# Fitting a helical minibinder to a Gnk2-homologous domain

The site posed a problem of mixed chemistry: a largely helical surface where aliphatic and aromatic side chains lay among charged ones. A binder had to cover the nonpolar groups without stranding a charge away from water or a partner. The target was the Gnk2-homologous domain of Arabidopsis thaliana cysteine-rich receptor-like protein kinase 2, and the binder had 82 residues. All structures and binding changes here were computed, not observed.

Target sequence: ARAVKVTCSPLLEHNETAYVPNFVATMEKISTQVQTSGFGVALTGTGPDANYGLAQCYGDLPLNDCVLCYAEARTMLPQCYPQNGGRIFLDGCFMRAENYSF

Starting binder: MKKLSKSSKLDKEFQKFEIYFFFEIVKAKKLKKISDEDVKQLEDIKDEMADKIKNKKYSEETLKELKRRKEEVLSRIRKENQ

Backbone model:
């Protein structure tokens, strides 16, 4: 890992049994978008257990490097648990997840 | 509508396993009785998993073995914390 900043949301998860699967599903949806265009947004679930996700690769990062950056970022958000979201700043990409639309 | 190959299905399974595993690691590190050796064993599994994903050198058998190793380590940690 390279230059990394993790800023966790101050909000706590409401229901882990709903939140975690919703996060996983959101990451799956974003994964296919990132593989295609280097940018993805997705929503899974509703209410306090919803997961709104966004990932974006920076600049001219080749697509293969973008996919790898995204894969690294999605393993860092669990570090915020039990907080239900956060922002991940890597050298090549940005990721954010929250339980509200941003 | 998405058309997924067998390779893509396995990729999704590894991604799911990886994300859930990271949540499990975070929770395990907060347990009362967790040793540096316990942490190292979990980190070794995590590192092997990351390497297999990065190099696309994984199979259903690799995933099964990683899951088995994970459950073995986590089961021991949970038992120590009963």
């Amino acid at each position: 890992a390279r230059a990394v900043k993790v800023t966790c949301s101050p909000l706590l998860e409401h229901n882990e049994t709903a939140y975690v699967p919703n996060f996983v599903a959101t990451m799956e949806k974003i994964s296919t978008q990132v593989q295609t265009s280097g940018f993805g947004v997705a929503l899974t679930g509703t209410g306090p257990d919803a997961n709104y996700g966004l990932a974006q690769c920076y600049g001219d990062l080749p697509l293969n490097d973008c996919v790898l950056c995204y894969a690294e970022a999605r393993t860092m958000l669990p570090q915020c648990y039990p907080q239900n979201g956060g922002r991940i700043f890597l050298d090549g990409c940005f990721m954010r997840a929250e339980n509200y639309s941003f | 509508m998405k058309k997924l190959s067998k390779s893509s299905k396995l990729d999704k399974e590894f991604q799911k396993f990886e994300i859930y595993f990271f949540f499990e690691i975070v929770k395990a590190k907060k347990l009362k009785k967790i040793s540096d050796e316990d942490v190292k064993q979990l980190e070794d599994i995590k590192d092997e998993m990351a390497d297999k994903i990065k190099n696309k050198k994984y199979s259903e058998e690799t995933l099964k073995e990683l899951k088995r190793r994970k459950e073995e380590v986590l089961s021991r940690i949970r038992k120590e914390n009963q």

The binder's first helix supplied the main contacts. Each trial made replacements in the working design, the best one up to that point.

## Trial 1: E18N/K54V

The E18N/K54V variant lost predicted affinity and was set aside. Binder Glu18 had formed a salt bridge with target Arg74 and rested against Thr75; the shorter, neutral asparagine only grazed Thr75. Position 54 brushed target Leu68 either way, so the missing ion pair was the likelier cause.

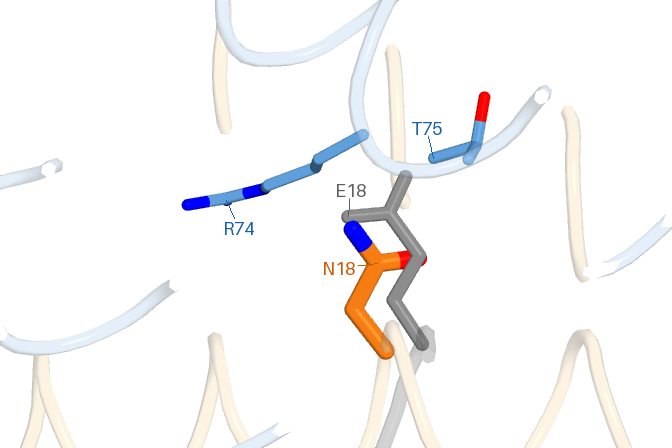
E18N beside target Arg74 and Thr75, with the old side chain gray, the new one orange and target residues blue. These views use one predicted model apiece and draw its polar contacts as dashes; the discussion ignores those that don't recur across predictions.

## Trial 2: K16M/K30F

With K16M/K30F, modelled binding came out far weaker, and the pair was dropped. Binder Lys16 had lain against target Val24, and Lys30 had hydrogen-bonded to the backbone of Tyr81, which phenylalanine's side chain cannot do. No reliable bound structure emerged, leaving the blame unassigned.

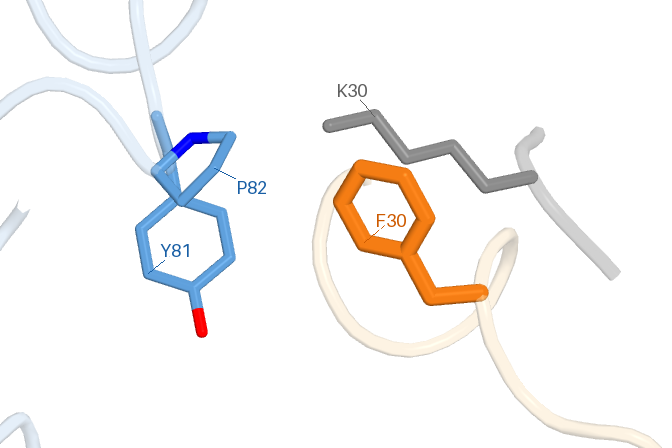
K30F with target Tyr81 and Pro82.

## Trial 3: Q15N

Introducing Q15N was predicted to leave binding intact, and the working design stayed unchanged. The shorter amide still touched target Arg74 and added a hydrogen bond to it, without evident benefit.

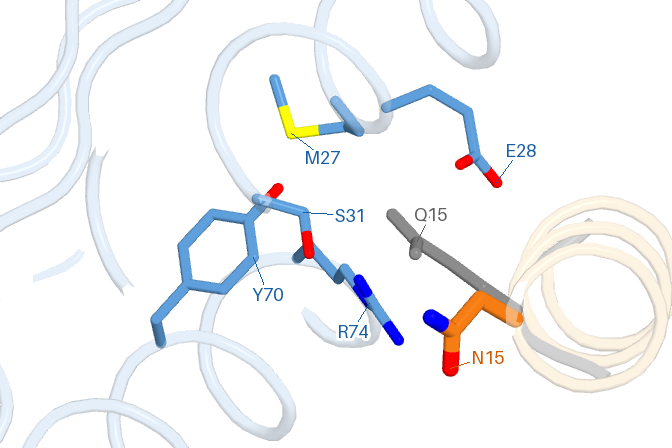
Q15N with target Met27, Glu28, Ser31, Tyr70 and Arg74.

## Trial 4: I19E

The computed interaction of the I19E variant lost much of its strength, and it was discarded. Binder Ile19 had nestled among target Phe23, Val24, Met27 and Arg74. The variant could not be placed reliably, plausibly because burying a carboxylate there cost more than nearby Arg74 could repay.

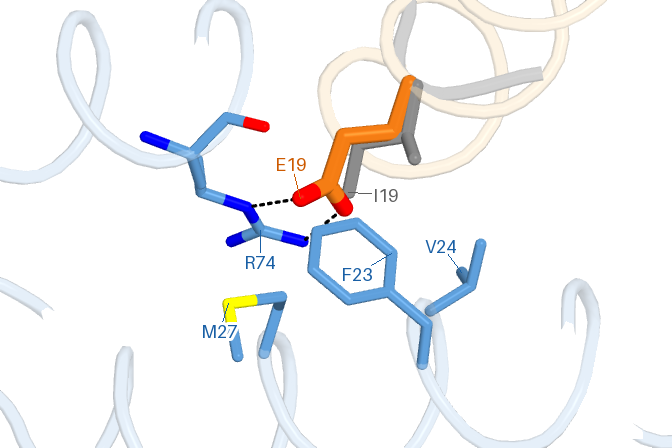
I19E among target Phe23, Val24, Met27 and Arg74.

## Trial 5: F22A

The F22A variant gained predicted affinity and became the working design. Alanine touched target Thr75 and Pro78, just as phenylalanine had. The contacts did not explain the gain, though a methyl group may have let the helices settle together more easily.

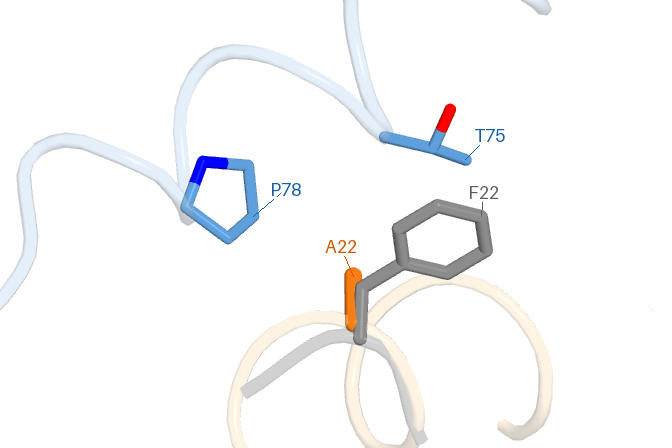
F22A against target Thr75 and Pro78.

## Trial 6: F23W/K27L

With F23W/K27L, predicted binding came out about equal to the working design's, and neither was kept. Binder Trp23 preserved the phenylalanine's contacts with target Tyr19, Val20, Phe23, Pro78 and Tyr81, suggesting room for a larger ring. Leu27 still touched target Tyr81 but gave up the salt bridge to Glu16. Binder Lys30 also lost its backbone hydrogen bond.

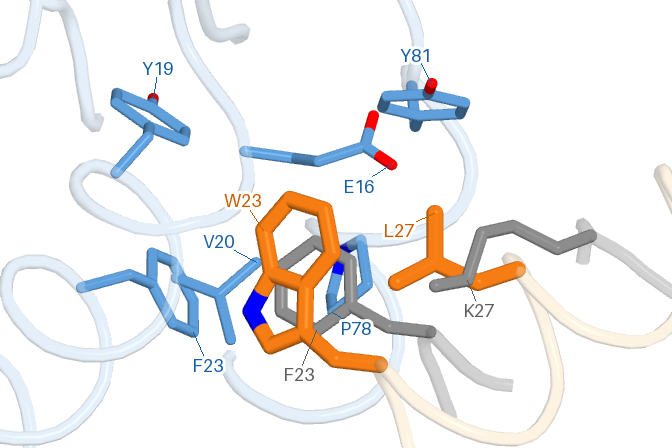
F23W/K27L with target Glu16, Tyr19, Val20, Phe23, Pro78 and Tyr81.

## Trial 7: Q15N/V26T

Introducing Q15N/V26T raised computed binding, and both were carried forward. Binder Val26 had touched target Gln79; threonine, similar in shape but bearing a hydroxyl, added a hydrogen bond to the Pro78 backbone and contact with Tyr81. Position 15 hydrogen-bonded to target Arg74 before and after. Q15N had been neutral alone, which pointed toward Thr26, although that test preceded F22A.

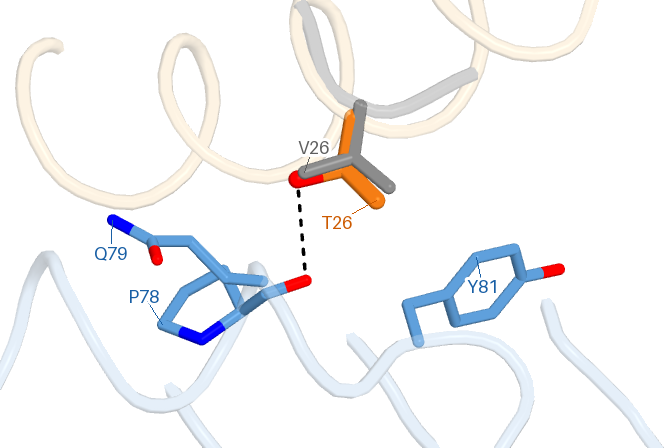
V26T with target Pro78, Gln79 and Tyr81.

## Trial 8: I19Y

The modelled interaction of the I19Y variant lost considerable strength, and isoleucine stayed. Tyrosine reached target Glu28 and hydrogen-bonded to Arg74 but left Phe23, while binder Ala22 came away from target Thr75. Taken with I19E, this suggested a pocket suited to compact, nonpolar side chains.

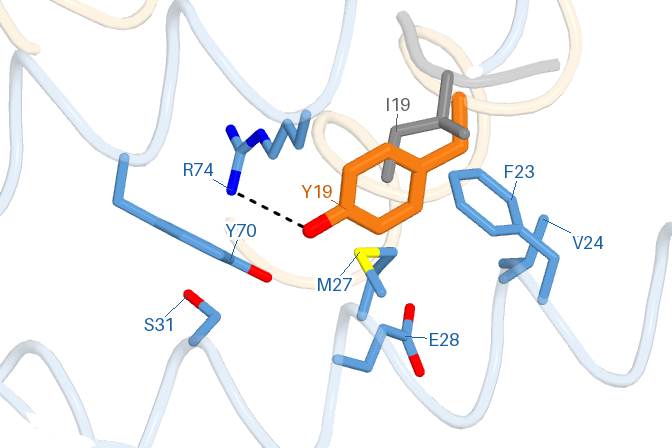
I19Y amid target Phe23, Val24, Met27, Glu28 and Arg74.

## Trial 9: Y20Q/F23M

The Y20Q/F23M variant suffered a large predicted loss of affinity and was rejected. Binder Tyr20 had covered target Val20 and Val24, next to the patch held by binder Phe23. Removing both rings probably stripped away too much nonpolar packing, but no dependable complex was available to show it.

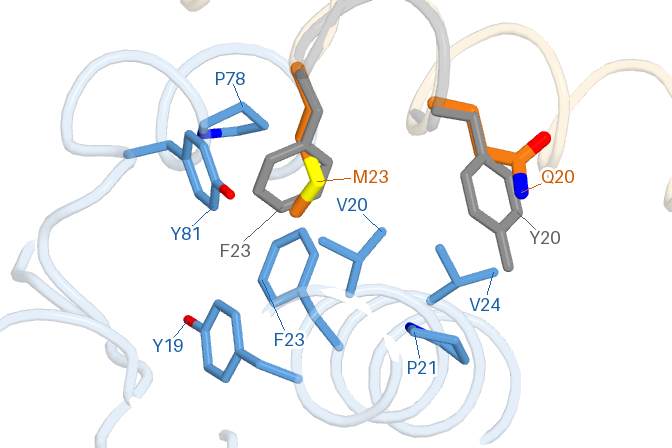
Y20Q/F23M facing target Tyr19, Val20, Phe23, Val24, Pro78 and Tyr81.

## Trial 10: D11E/A50K

With D11E/A50K, computed binding came out stronger, and both joined the working design. Neither original residue had held a steady contact. Glu11 now grazed target Gln35, and Lys50, on the second helix, grazed target Glu72. Charge attraction may have helped, but such faint contacts explained little.

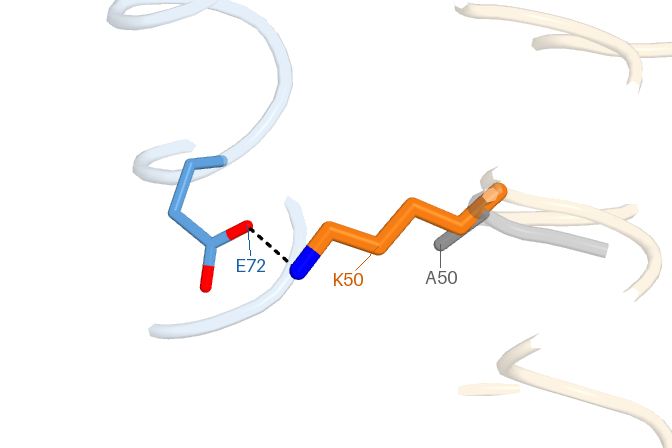
A50K near target Glu72.

## Trial 11: K52I

Introducing K52I left predicted binding intact, and it was not adopted. Neither side chain engaged the target from this second-helix position, consistent with the unchanged outcome.

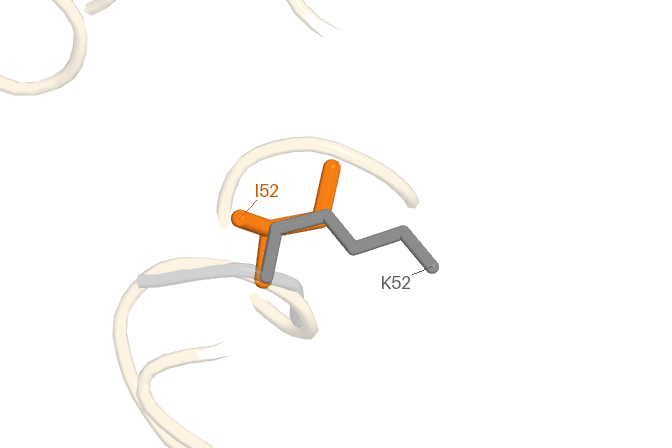
K52I, with no target residue close enough to draw.

## Trial 12: N15W/T26R

The interaction of the N15W/T26R variant lost strength in the prediction, and it was dropped. Binder Trp15 spread over target Met27, Glu28 and Arg74 but lacked the asparagine's hydrogen bond. Arg26 bonded to the backbone of target Gln79 and Tyr81 instead of Pro78. Binder Lys16 gained a salt bridge, while Glu18 lost its own and Lys30 lost its hydrogen bond. The bulkier residues may have unsettled their neighbors.

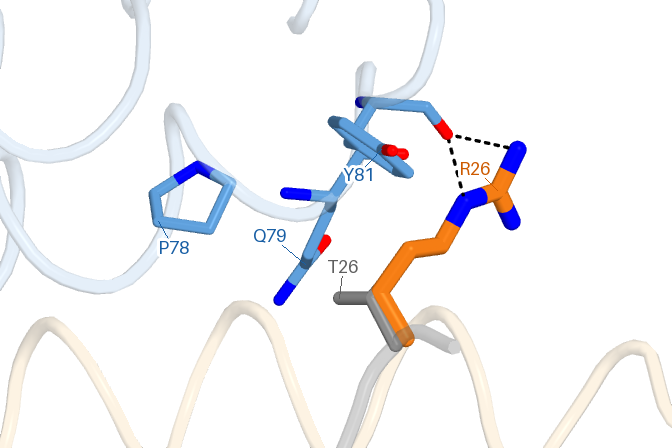
T26R with target Pro78, Gln79 and Tyr81.

## Trial 13: Y20H/K27E

The Y20H/K27E variant lost modelled affinity and was not retained. Binder His20 touched target Val24 but no longer Val20. Glu27 put a negative charge where lysine had paired with target Glu16. Since Leu27 had been tolerated without that bridge, repulsion or the smaller ring seemed likelier causes than the lost pairing alone.

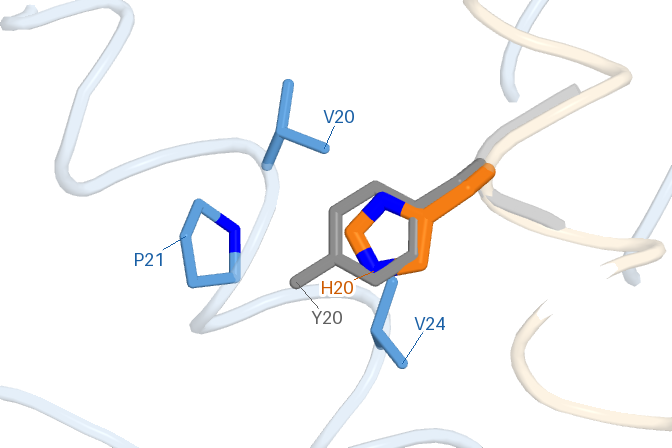
Y20H over target Val20, Pro21 and Val24.

## Trial 14: K16R/I19L

With K16R/I19L, expected binding came out about level, and the working design stood. Binder Arg16 added a salt bridge to target Glu28. Leu19 remained in the nonpolar pocket, trading target Phe23 for Thr75. Binder Glu18 lost its bridge to target Arg74, so gains and losses may have cancelled.

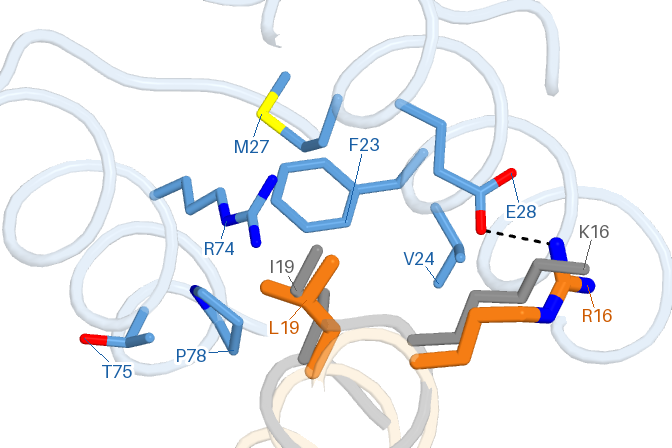
K16R/I19L with target Phe23, Val24, Met27, Glu28, Arg74 and Thr75.

## Trial 15: E18Y/K50I/K54R

Introducing E18Y/K50I/K54R sharply lowered predicted binding, and all were discarded. Binder Tyr18 kept contact with target Thr75 but forfeited the Arg74 salt bridge, and Ile50 lost touch with the target. Arg54 exchanged contact with target Leu68 for a bridge to Glu72. The result echoed Trial 1, although Glu18 was again not replaced alone.

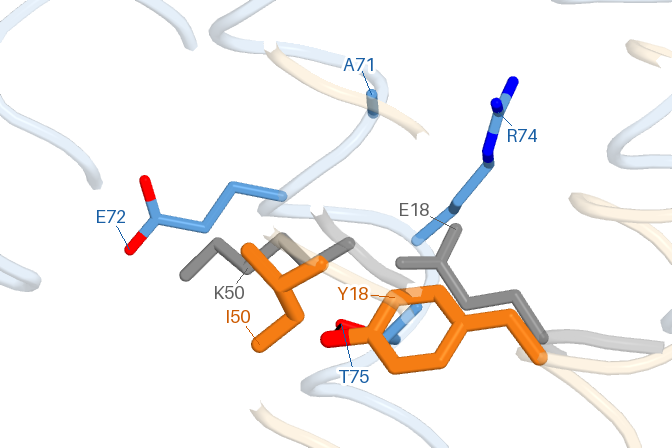
E18Y and K50I near target Ala71, Glu72, Arg74 and Thr75.

## Trial 16: E13K/L31F/M49V

The computed interaction of the E13K/L31F/M49V variant gained strength, making it the working design. Binder Phe31 reached the target loop residues Tyr81 and Pro82, which leucine had not steadily touched; such rings offer good surfaces for aromatic packing. Positions 13 and 49 stayed clear of the target. Binder Lys16 also paired with target Glu28, and Lys30 bonded to the Gln79 backbone. Phe31 was the most direct explanation, but it was not isolated.

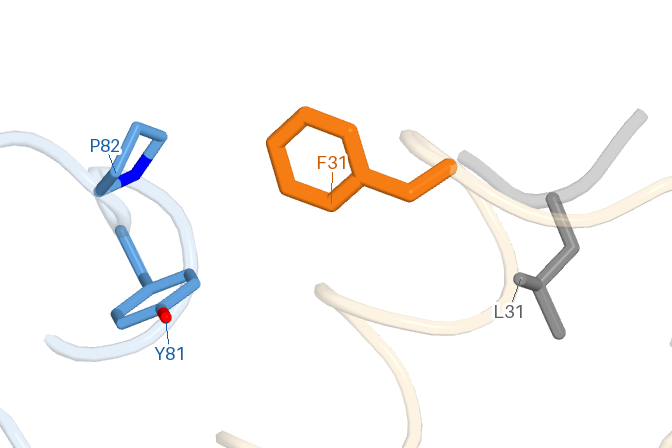
L31F against target Tyr81 and Pro82.

## Trial 17: E11Y/I53L

The E11Y/I53L variant lost predicted affinity and was set aside. Binder Tyr11 only skimmed target Gln35, Val67 and Arg74, while Leu53 lost the isoleucine's faint contact with Arg74. Binder Glu18's salt bridge disappeared too, suggesting a disturbance around that arginine.

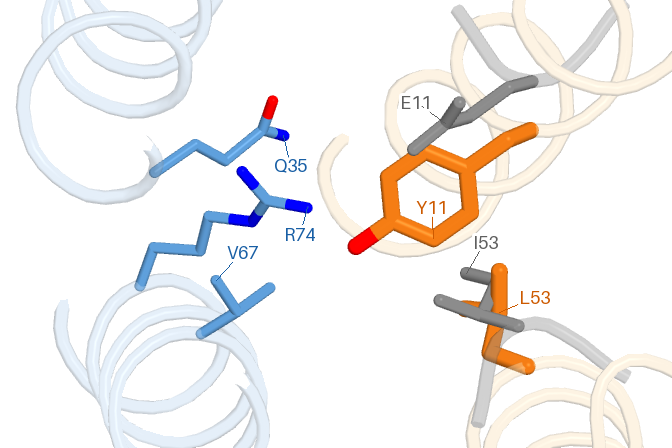
E11Y/I53L near target Gln35, Val67 and Arg74.

## The final design

The best design came from Trial 16 and carried D11E/E13K/Q15N/F22A/V26T/L31F/M49V/A50K. It was predicted to bind far better than the starting design, with a confidently modelled interface.

Final binder: MKKLSKSSKLEKKFNKFEIYFAFEITKAKKFKKISDEDVKQLEDIKDEVKDKIKNKKYSEETLKELKRRKEEVLSRIRKENQ

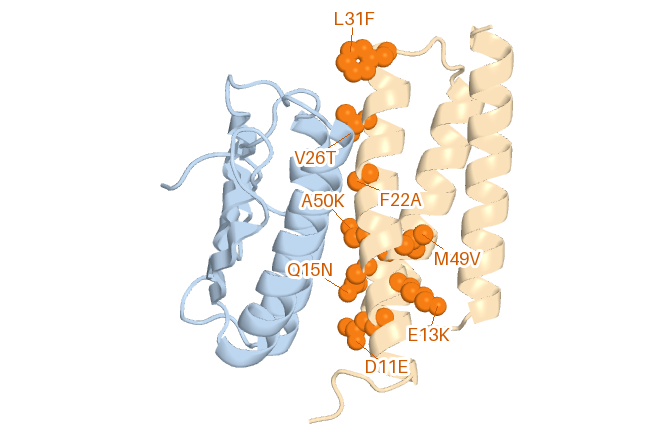
The final complex, with the target pale blue, the binder pale orange and side chains differing from the start as orange spheres.

## What the predictions favored

The predictions favored a nonpolar core on the binder's first helix: a compact aliphatic residue at 19 against target Val24 and Met27, aromatic rings at 20 and 23 over the patch around target Val20, and a small side chain at 22 opposite Thr75 and Pro78. Toward the target's Pro78–Pro82 stretch, the favored binder offered Thr26 and Lys30 for backbone hydrogen bonds and Phe31 for ring packing.

Around that core, the predictions favored complementary polar groups. Binder Glu18 and an amide at 15 met target Arg74, Lys12 and Lys16 met Glu28, Lys27 met Glu16, and Lys50 ultimately paired with Glu72. Most of these assignments rested on combined replacements or on contacts alone.

The clearest things to avoid were glutamate or tyrosine at binder position 19 and the joint removal of the rings at 20 and 23. Losing the bridge between binder Glu18 and target Arg74 usually accompanied weaker predicted binding, and new contacts from bulky side chains did not reliably repay the ones they displaced.